Scientist: This site on a bacterial reverse transcriptase-like protein asks an antibody to cover a greasy helical face while also satisfying the charged and polar groups beside it. Here are the sequences.

Target: MPRNFLLYADGGSRGNPGEAAFGAVISESGKLVAELSERIGVATNNVAEYSGLIAGLRAIHQLDPEAQVLARMDSKLIVEQMSGNWKIKNHMQIP

Starting antibody Fv: VH: EVKLEESGGGLVQPGGSMKLSCAASGFTFNSIFMDWVRQSPEKGLEWVAEIIKIDDFGAIHYAESVKGRFTVSRDDSKSSVYLQMNSLRAEDTGIYYCSGPGFKYWGQGTLVTVSA VL: QVVLTQSPGIMSASPGEKVTITCSASSSVNYMYWFQQKPGTSPKLWIYSTSTLASGVPARFRGSGSGTSYSLTISRMEAEDAATYYCQQYNKNLYTFGGGTKLEIK

Folding the sequences together gives this model.
Amino acid sequence: MPRNFLLYADGGSRGNPGEAAFGAVISESGKLVAELSERIGVATNNVAEYSGLIAGLRAIHQLDPEAQVLARMDSKLIVEQMSGNWKIKNHMQIP
Amino acid sequence: EVKLEESGGGLVQPGGSMKLSCAASGFTFNSIFMDWVRQSPEKGLEWVAEIIKIDDFGAIHYAESVKGRFTVSRDDSKSSVYLQMNSLRAEDTGIYYCSGPGFKYWGQGTLVTVSA
Amino acid sequence: QVVLTQSPGIMSASPGEKVTITCSASSSVNYMYWFQQKPGTSPKLWIYSTSTLASGVPARFRGSGSGTSYSLTISRMEAEDAATYYCQQYNKNLYTFGGGTKLEIK
């Protein structure tokens, strides 16, 4: 039975583009599993946020390659591009 | 069931070019992470490259040994990943596999021989 | 990049014998992955997240370790376990594999 993770990812830059970093928080059944953060050099807000999402998904893959993930990102840029609350659901093991 | 099939390998001279393909069959391909891994008797398994795509966002990473010479790409509408190999060297000889997320899915590999 | 050194490179074991294969990392890593490969076939994910057996892997296999020192252990060797085993890690957008350990049945 696949494990289920909740991933919150965020990122930003100074100046867009500018010095950028991301953060990600991973939980399972309401318990914290991991927190990630990393500077990524000069980038846009969008690049920083997706880098956080990718880092989180990879970390979950390392814990369980069959995991199901509900991912959330909050970003003004992403909200304006996507028209609404941003929600990502991805299963890395496609049947 | 999901199957991965590599193709495009063969014999090539040093300095030459070759393009490999990896096709998913029997199921819709929507994996975020896809990787190329090669294998030779001298070095065993060696990771080559990873291509990542979520929505319109993408990222690509290469092993140092192939950076600048190899280019990975993907076409999700064709359920395919590609590896363009340029400036080939003898040490690039090996079986090339594509692999799915978490390295759980592997193709059967395609042989690349770089020899004068 | 993180270099993984497997030991031994080749070994033989009799049925029922305990087998230990080691994987040493040049710097600390969070997790180790193990793959089994038999001649003429593709590698198979065998152990992930250091100690979790992939689906279908016999319970006689065990993964352990932390930091720079990791191992794969078979409590009692069986003929079907003869294969080459590779360790793998991920760090900073790069994967690396160990050189492999060829395990033969006596």

Numbering runs sequentially along each chain. How does the antibody sit?

Colleague: The structures and binding effects are all computed, so even plausible ones remain unmeasured. VH F33, I52, I54 and F57 cover a helical patch formed by target V47, Y50, L53, I54 and L57. VH E50 pairs with target R58, CDR-H3 reaches target H61 and E66, and VL tyrosines line the target from R58 to P65.

Scientist: What does VH F27→L + F57→A do?

Colleague: Predicted affinity falls sharply, and the mutant has no reliable docked structure. VH F27 makes no lasting target contact, whereas the VH F57 ring lies against target V47, Y50 and I54. Alanine probably leaves that surface uncovered, though losing F27 could also unsettle CDR-H1.

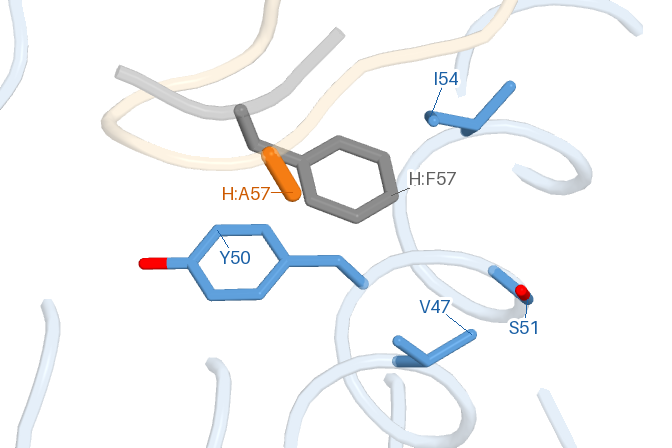
VH F57→A near target V47, Y50 and I54, with the old side chain gray, the new one orange and target residues blue. These views use one predicted model apiece and draw its polar contacts as dashes; some don't hold up in repeat predictions, and the text doesn't count them.

Scientist: And VH E50→T + VL Y90→W + N93→I?

Colleague: It ranks far lower, with its placement uncertain. All of these positions face target R58: VH E50 forms a salt bridge, VL Y90 a hydrogen bond, and VL N93 a glancing contact. Removing the charge and the tyrosine hydroxyl together may leave the arginine poorly satisfied.

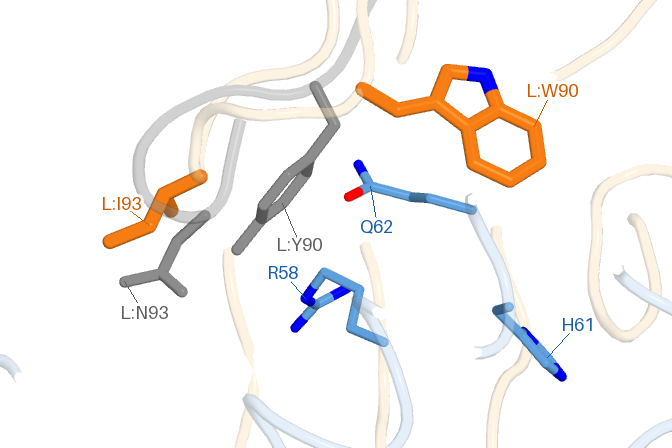
VL Y90→W + N93→I, laid onto the earlier pose, near target R58, H61 and Q62.

Scientist: How about VH I32→Y + E50→K?

Colleague: That is predicted to weaken binding severely, again without a trustworthy complex. Lysine puts a positive charge where VH E50 pairs with target R58, so repulsion is a likely cause. VH I32 only grazes target L57, and the tyrosine's share is unknown.

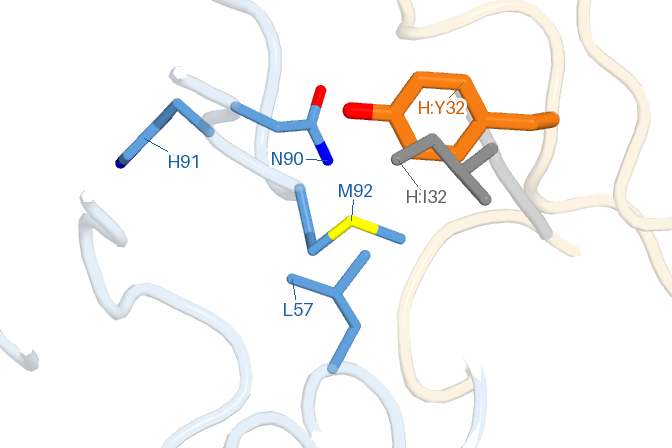
VH I32→Y, laid onto the earlier pose, near target L57, N90, H91 and M92.

Scientist: In CDR-H3, what about VH P101→R + G102→S + K104→L?

Colleague: Predicted affinity rises, and this becomes the working design. VH P101 hardly reaches target H61, but arginine lies along it, hydrogen-bonds to the backbone of target P65 and A67, and pairs with target E80. VH S102 keeps a hydrogen bond to H61, as glycine's backbone did. VH L104 trades the salt bridge with target E66 for packing against P65 and E66. The arginine's reach looks useful, but the pose shifts too, so no single mutation can take the credit.

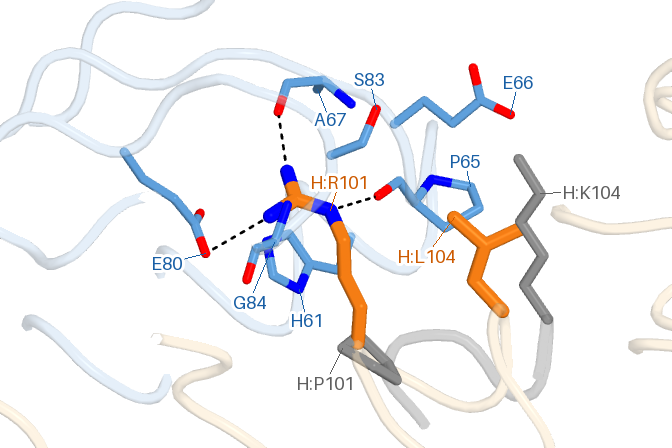
VH P101→R + K104→L near target H61, P65, E66, A67 and E80.

Scientist: What happens on adding VH T28→S + VL Y95→W?

Colleague: The mutant is predicted to bind more tightly, and both mutations carry forward. VL Y95 hydrogen-bonds to target R58, while tryptophan rests against it, and a broad aromatic face generally suits arginine. VH S28 loses threonine's faint contact with target N85 and W86, and VH I54 gains contact with W86. Either mutation could be responsible.

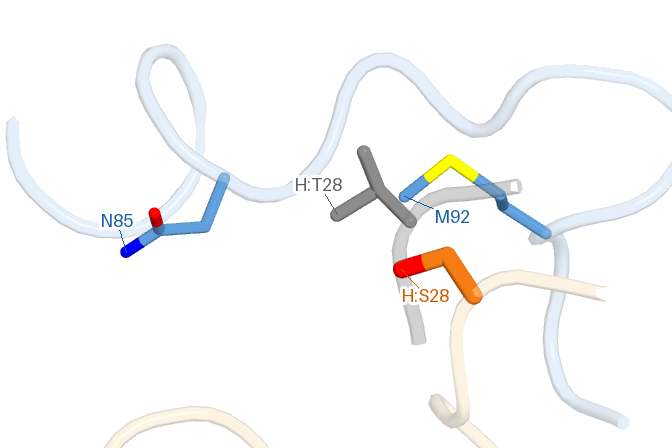
VH T28→S near target N85 and M92.

Scientist: Suppose we take VH F33→D + F57→M.

Colleague: It ranks far below the working design and cannot be placed with confidence. VH F33 covers target I54, L57, R58 and H61. Aspartate might seem a partner for the arginine, but would probably bury a charge against the nonpolar residues. Methionine also removes the VH F57 ring from target V47, Y50 and I54.

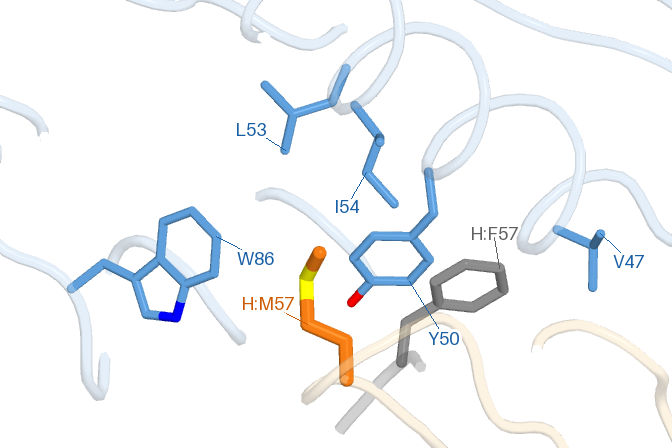
VH F57→M near target V47, Y50, L53 and I54.

Scientist: And VH D55→W + VL Y31→S?

Colleague: Predicted affinity falls steeply. VH D55 hydrogen-bonds to target Y50, whereas tryptophan settles against target I88 and N90. VL Y31 leans on target Q62 and L63, and serine makes no stable contact. The new packing apparently cannot repay those losses.

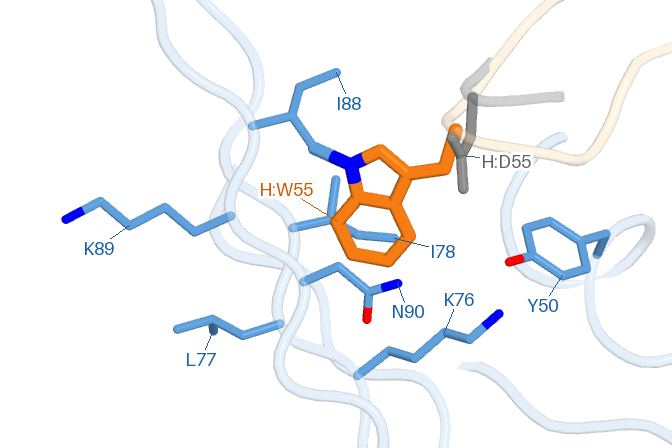
VH D55→W near target Y50, I88 and N90.

Scientist: What about VH S31→G + VL A54→K?

Colleague: The pair is predicted to strengthen binding and joins the working design. Neither original residue holds the target. VL K54 now forms a salt bridge with target E66, which lost its lysine partner at VH 104, while VH G31 just brushes target L57 and W86. The charge pair is a plausible explanation, though not isolated. The gain comes despite VH I32 and I54 losing their packing with W86, and VH F33 with target H61.

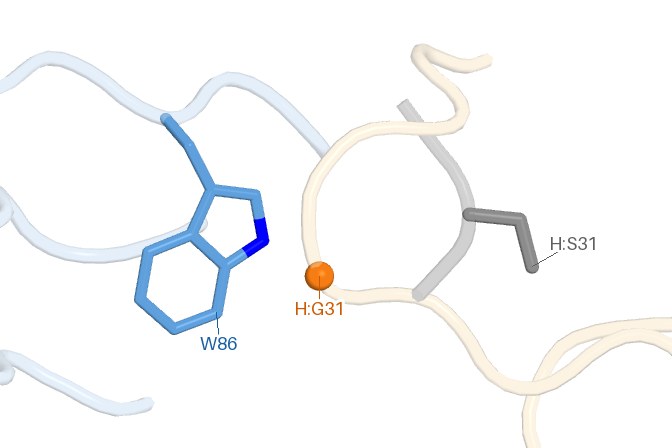
VH S31→G near target W86, with the old binder laid onto the new pose.

Scientist: Does VH I32→V + VL N30→S matter?

Colleague: Predicted affinity is essentially unchanged, so the working design stays. VH I32 only skims target W86, valine loses that touch, and neither residue at VL 30 engages the target. These peripheral positions seem to tolerate modest trimming.

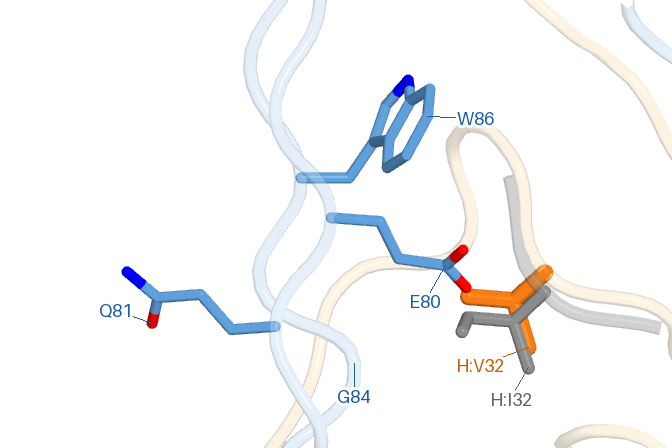
VH I32→V near target E80, Q81, G84 and W86.

Scientist: How does VH I54→K + VL W95→Y fare?

Colleague: It is predicted to bind much more weakly. VH I54 nestles against target Y50, L53 and I54, but lysine finds no lasting contact, and the neighbouring VH D55 loses its hydrogen bond to Y50. A charge probably suits this nonpolar patch poorly. Tyrosine at VL 95 also keeps only a light touch on target R58, where tryptophan packed against it.

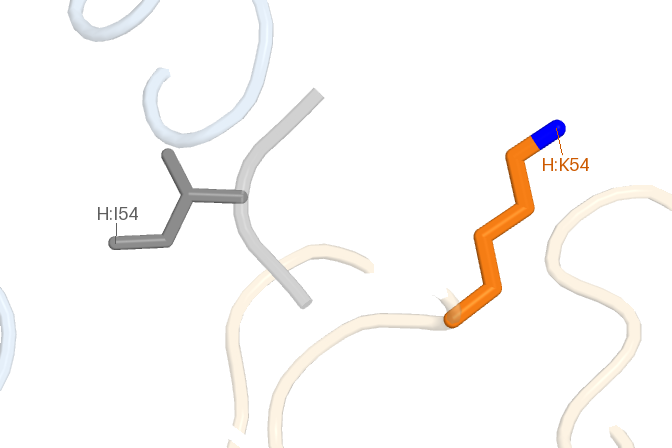
VH I54→K, with the old binder laid onto the new pose and no target residue close enough to draw.

Scientist: And VH I54→Y + S102→L?

Colleague: This one ranks far lower, with no dependable binding arrangement. Tyrosine may be too bulky for the isoleucine's place against target Y50, L53 and I54, and leucine lacks the hydroxyl that VH S102 can offer target H61. Without a reliable structure, both explanations are tentative.

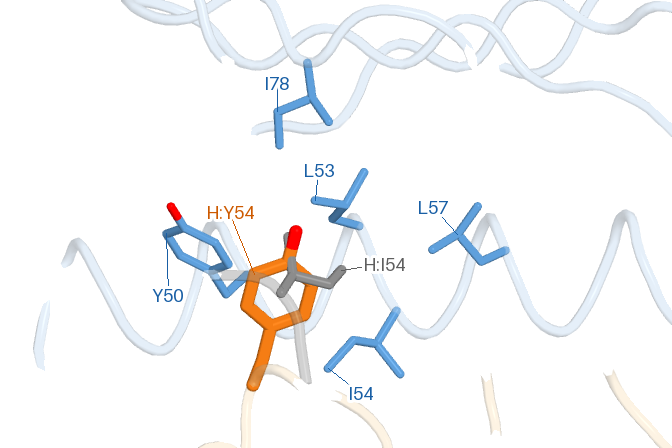
VH I54→Y, laid onto the earlier pose, near target Y50, L53, I54 and L57.

Scientist: What follows from VH F33→Q + VL Y48→F + S55→N?

Colleague: A large fall in predicted affinity. Glutamine gives up the VH F33 packing against target I54 and L57 and scarcely meets R58. VL F48 still covers target L63, D64 and P65, but loses tyrosine's hydrogen bond to D64, and VL N55 loses serine's slight contact with target E66. The bonds from VH S102 to target H61 and VL K54 to E66 also disappear. I suspect the missing VH ring, but the causes are entangled.

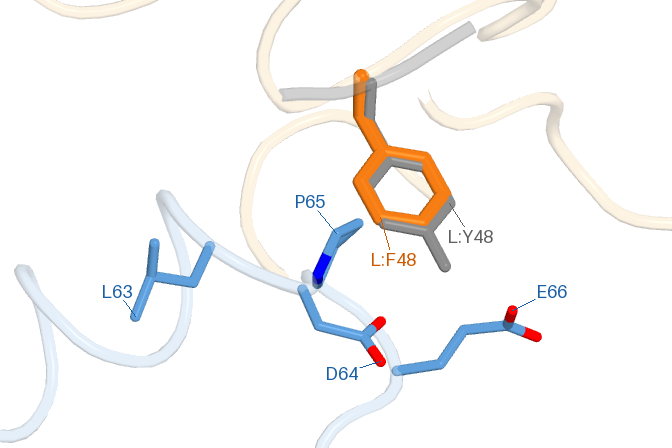
VL Y48→F near target L63, D64, P65 and E66.

Scientist: What about VH I54→V + F57→Y?

Colleague: It ranks about level and is not carried forward. Valine keeps contact with target Y50 and L53 but loses target I54. Tyrosine also loses target I54, yet retains V47 and Y50 and hydrogen-bonds to target N46. Meanwhile VH D55 gains a salt bridge with target K76. Either these conservative mutations both matter little, or their gains and losses cancel.

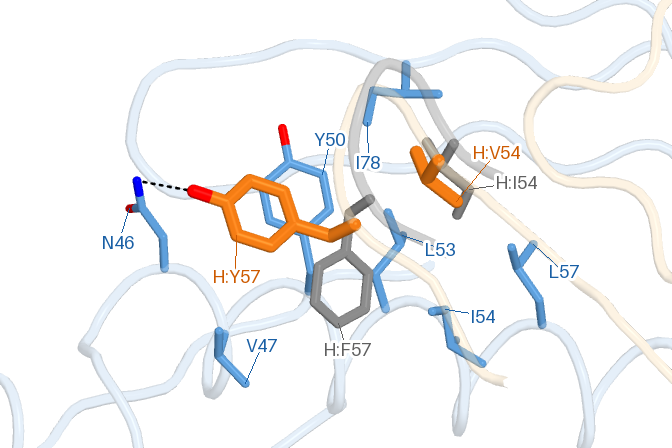
VH I54→V + F57→Y near target N46, V47, Y50, L53 and I54.

Scientist: And VH G31→S + VL Y48→I?

Colleague: The mutant is predicted to bind more weakly. VL Y48, a framework residue, spans target L63, D64 and P65 and hydrogen-bonds to D64, while isoleucine reaches only P65. Serine at VH 31 grazes target G84 instead of L57 and W86, and the VH I32 and I54 packing with W86 returns. The lost tyrosine may outweigh that, although reversing the glycine could cost something too.

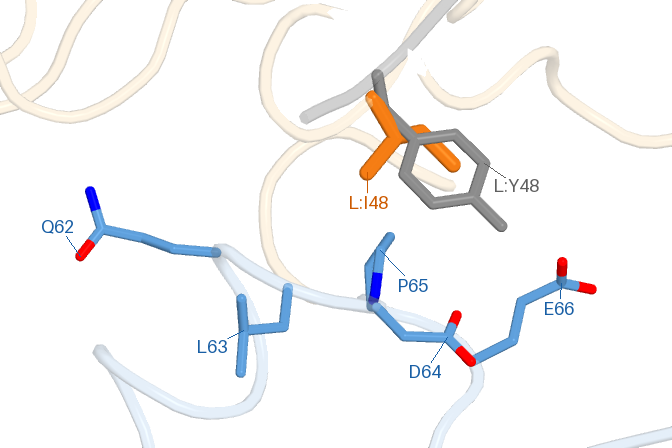
VL Y48→I near target L63, D64 and P65.

Scientist: What does VH S102→Y + L104→H give?

Colleague: It is predicted to weaken binding greatly. Tyrosine replaces serine's hydrogen bond to target H61 with broad packing against target R58, H61, Q62 and P65. Histidine keeps leucine's contact with target E66 and adds a hydrogen bond. However, VH R101 loses its bond to the P65 backbone, VL W95 its packing with R58, and VL Y90 its packing with Q62. The large ring may gain its contacts by displacing its neighbours.

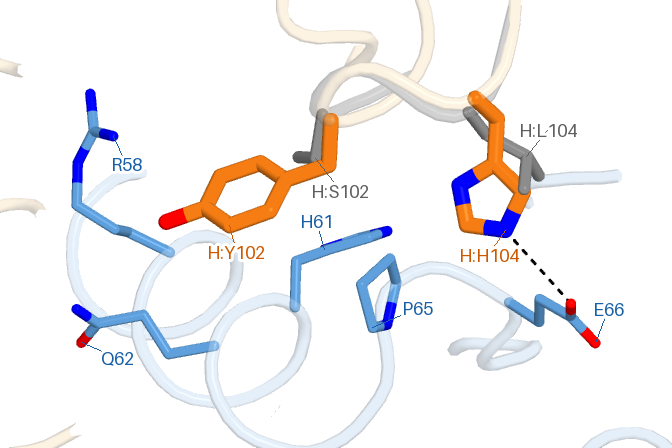
VH S102→Y + L104→H near target R58, H61, Q62, P65 and E66.

Scientist: And VH I32→V + R101→S + S102→G?

Colleague: Predicted affinity falls. VH R101 hydrogen-bonds to the backbone of target P65, E66 and A67, whereas S101 and G102 reach only target H61, through their own backbones. VH V32 again loses the faint touch on target W86. Since that mutation appeared in a neutral mutant, the CDR-H3 pair is the likelier cause, particularly the loss of arginine.

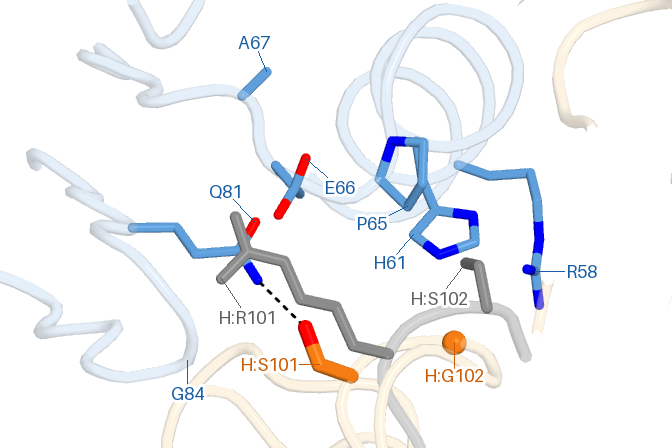
VH R101→S + S102→G near target H61, P65, E66 and A67.

Scientist: Which design comes out best overall?

Colleague: The one carrying VH T28→S + S31→G + P101→R + G102→S + K104→L and VL A54→K + Y95→W. It ranks far higher than the start, with a confidently modelled interface in which VH S28 and N30 also make backbone hydrogen bonds to target G84 and W86.

Its sequence is: VH: EVKLEESGGGLVQPGGSMKLSCAASGFSFNGIFMDWVRQSPEKGLEWVAEIIKIDDFGAIHYAESVKGRFTVSRDDSKSSVYLQMNSLRAEDTGIYYCSGRSFLYWGQGTLVTVSA VL: QVVLTQSPGIMSASPGEKVTITCSASSSVNYMYWFQQKPGTSPKLWIYSTSTLKSGVPARFRGSGSGTSYSLTISRMEAEDAATYYCQQYNKNLWTFGGGTKLEIK

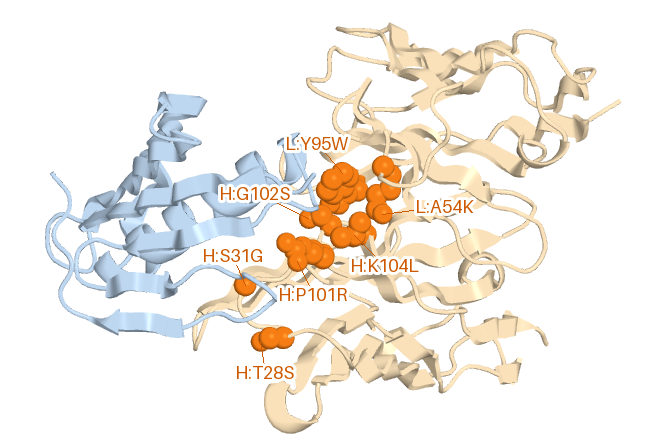
The whole final complex, with the target pale blue, the binder pale orange and side chains that differ from the start as orange spheres.

Scientist: So what does this target want from a binder?

Colleague: With the caveat that the mutations come in groups, the predictions favor nonpolar cover for the helical face: aromatic rings at VH 33 and 57, and a branched aliphatic residue at VH 54. Polar partners border it, with VH D55 at target Y50 and VH E50 at target R58, which VL Y90 and W95 also flank.

Further along, they favor a small residue at VH 102 beside target H61, arginine at VH 101 for the backbone from P65 to A67, lysine at VL 54 for target E66, and tyrosines at VL 31 and 48 along target Q62 to P65. They argue against charged or polar replacements at VH 33 and 54, losing the acid opposite R58, and bulk at VH 102, even when that bulk makes new contacts.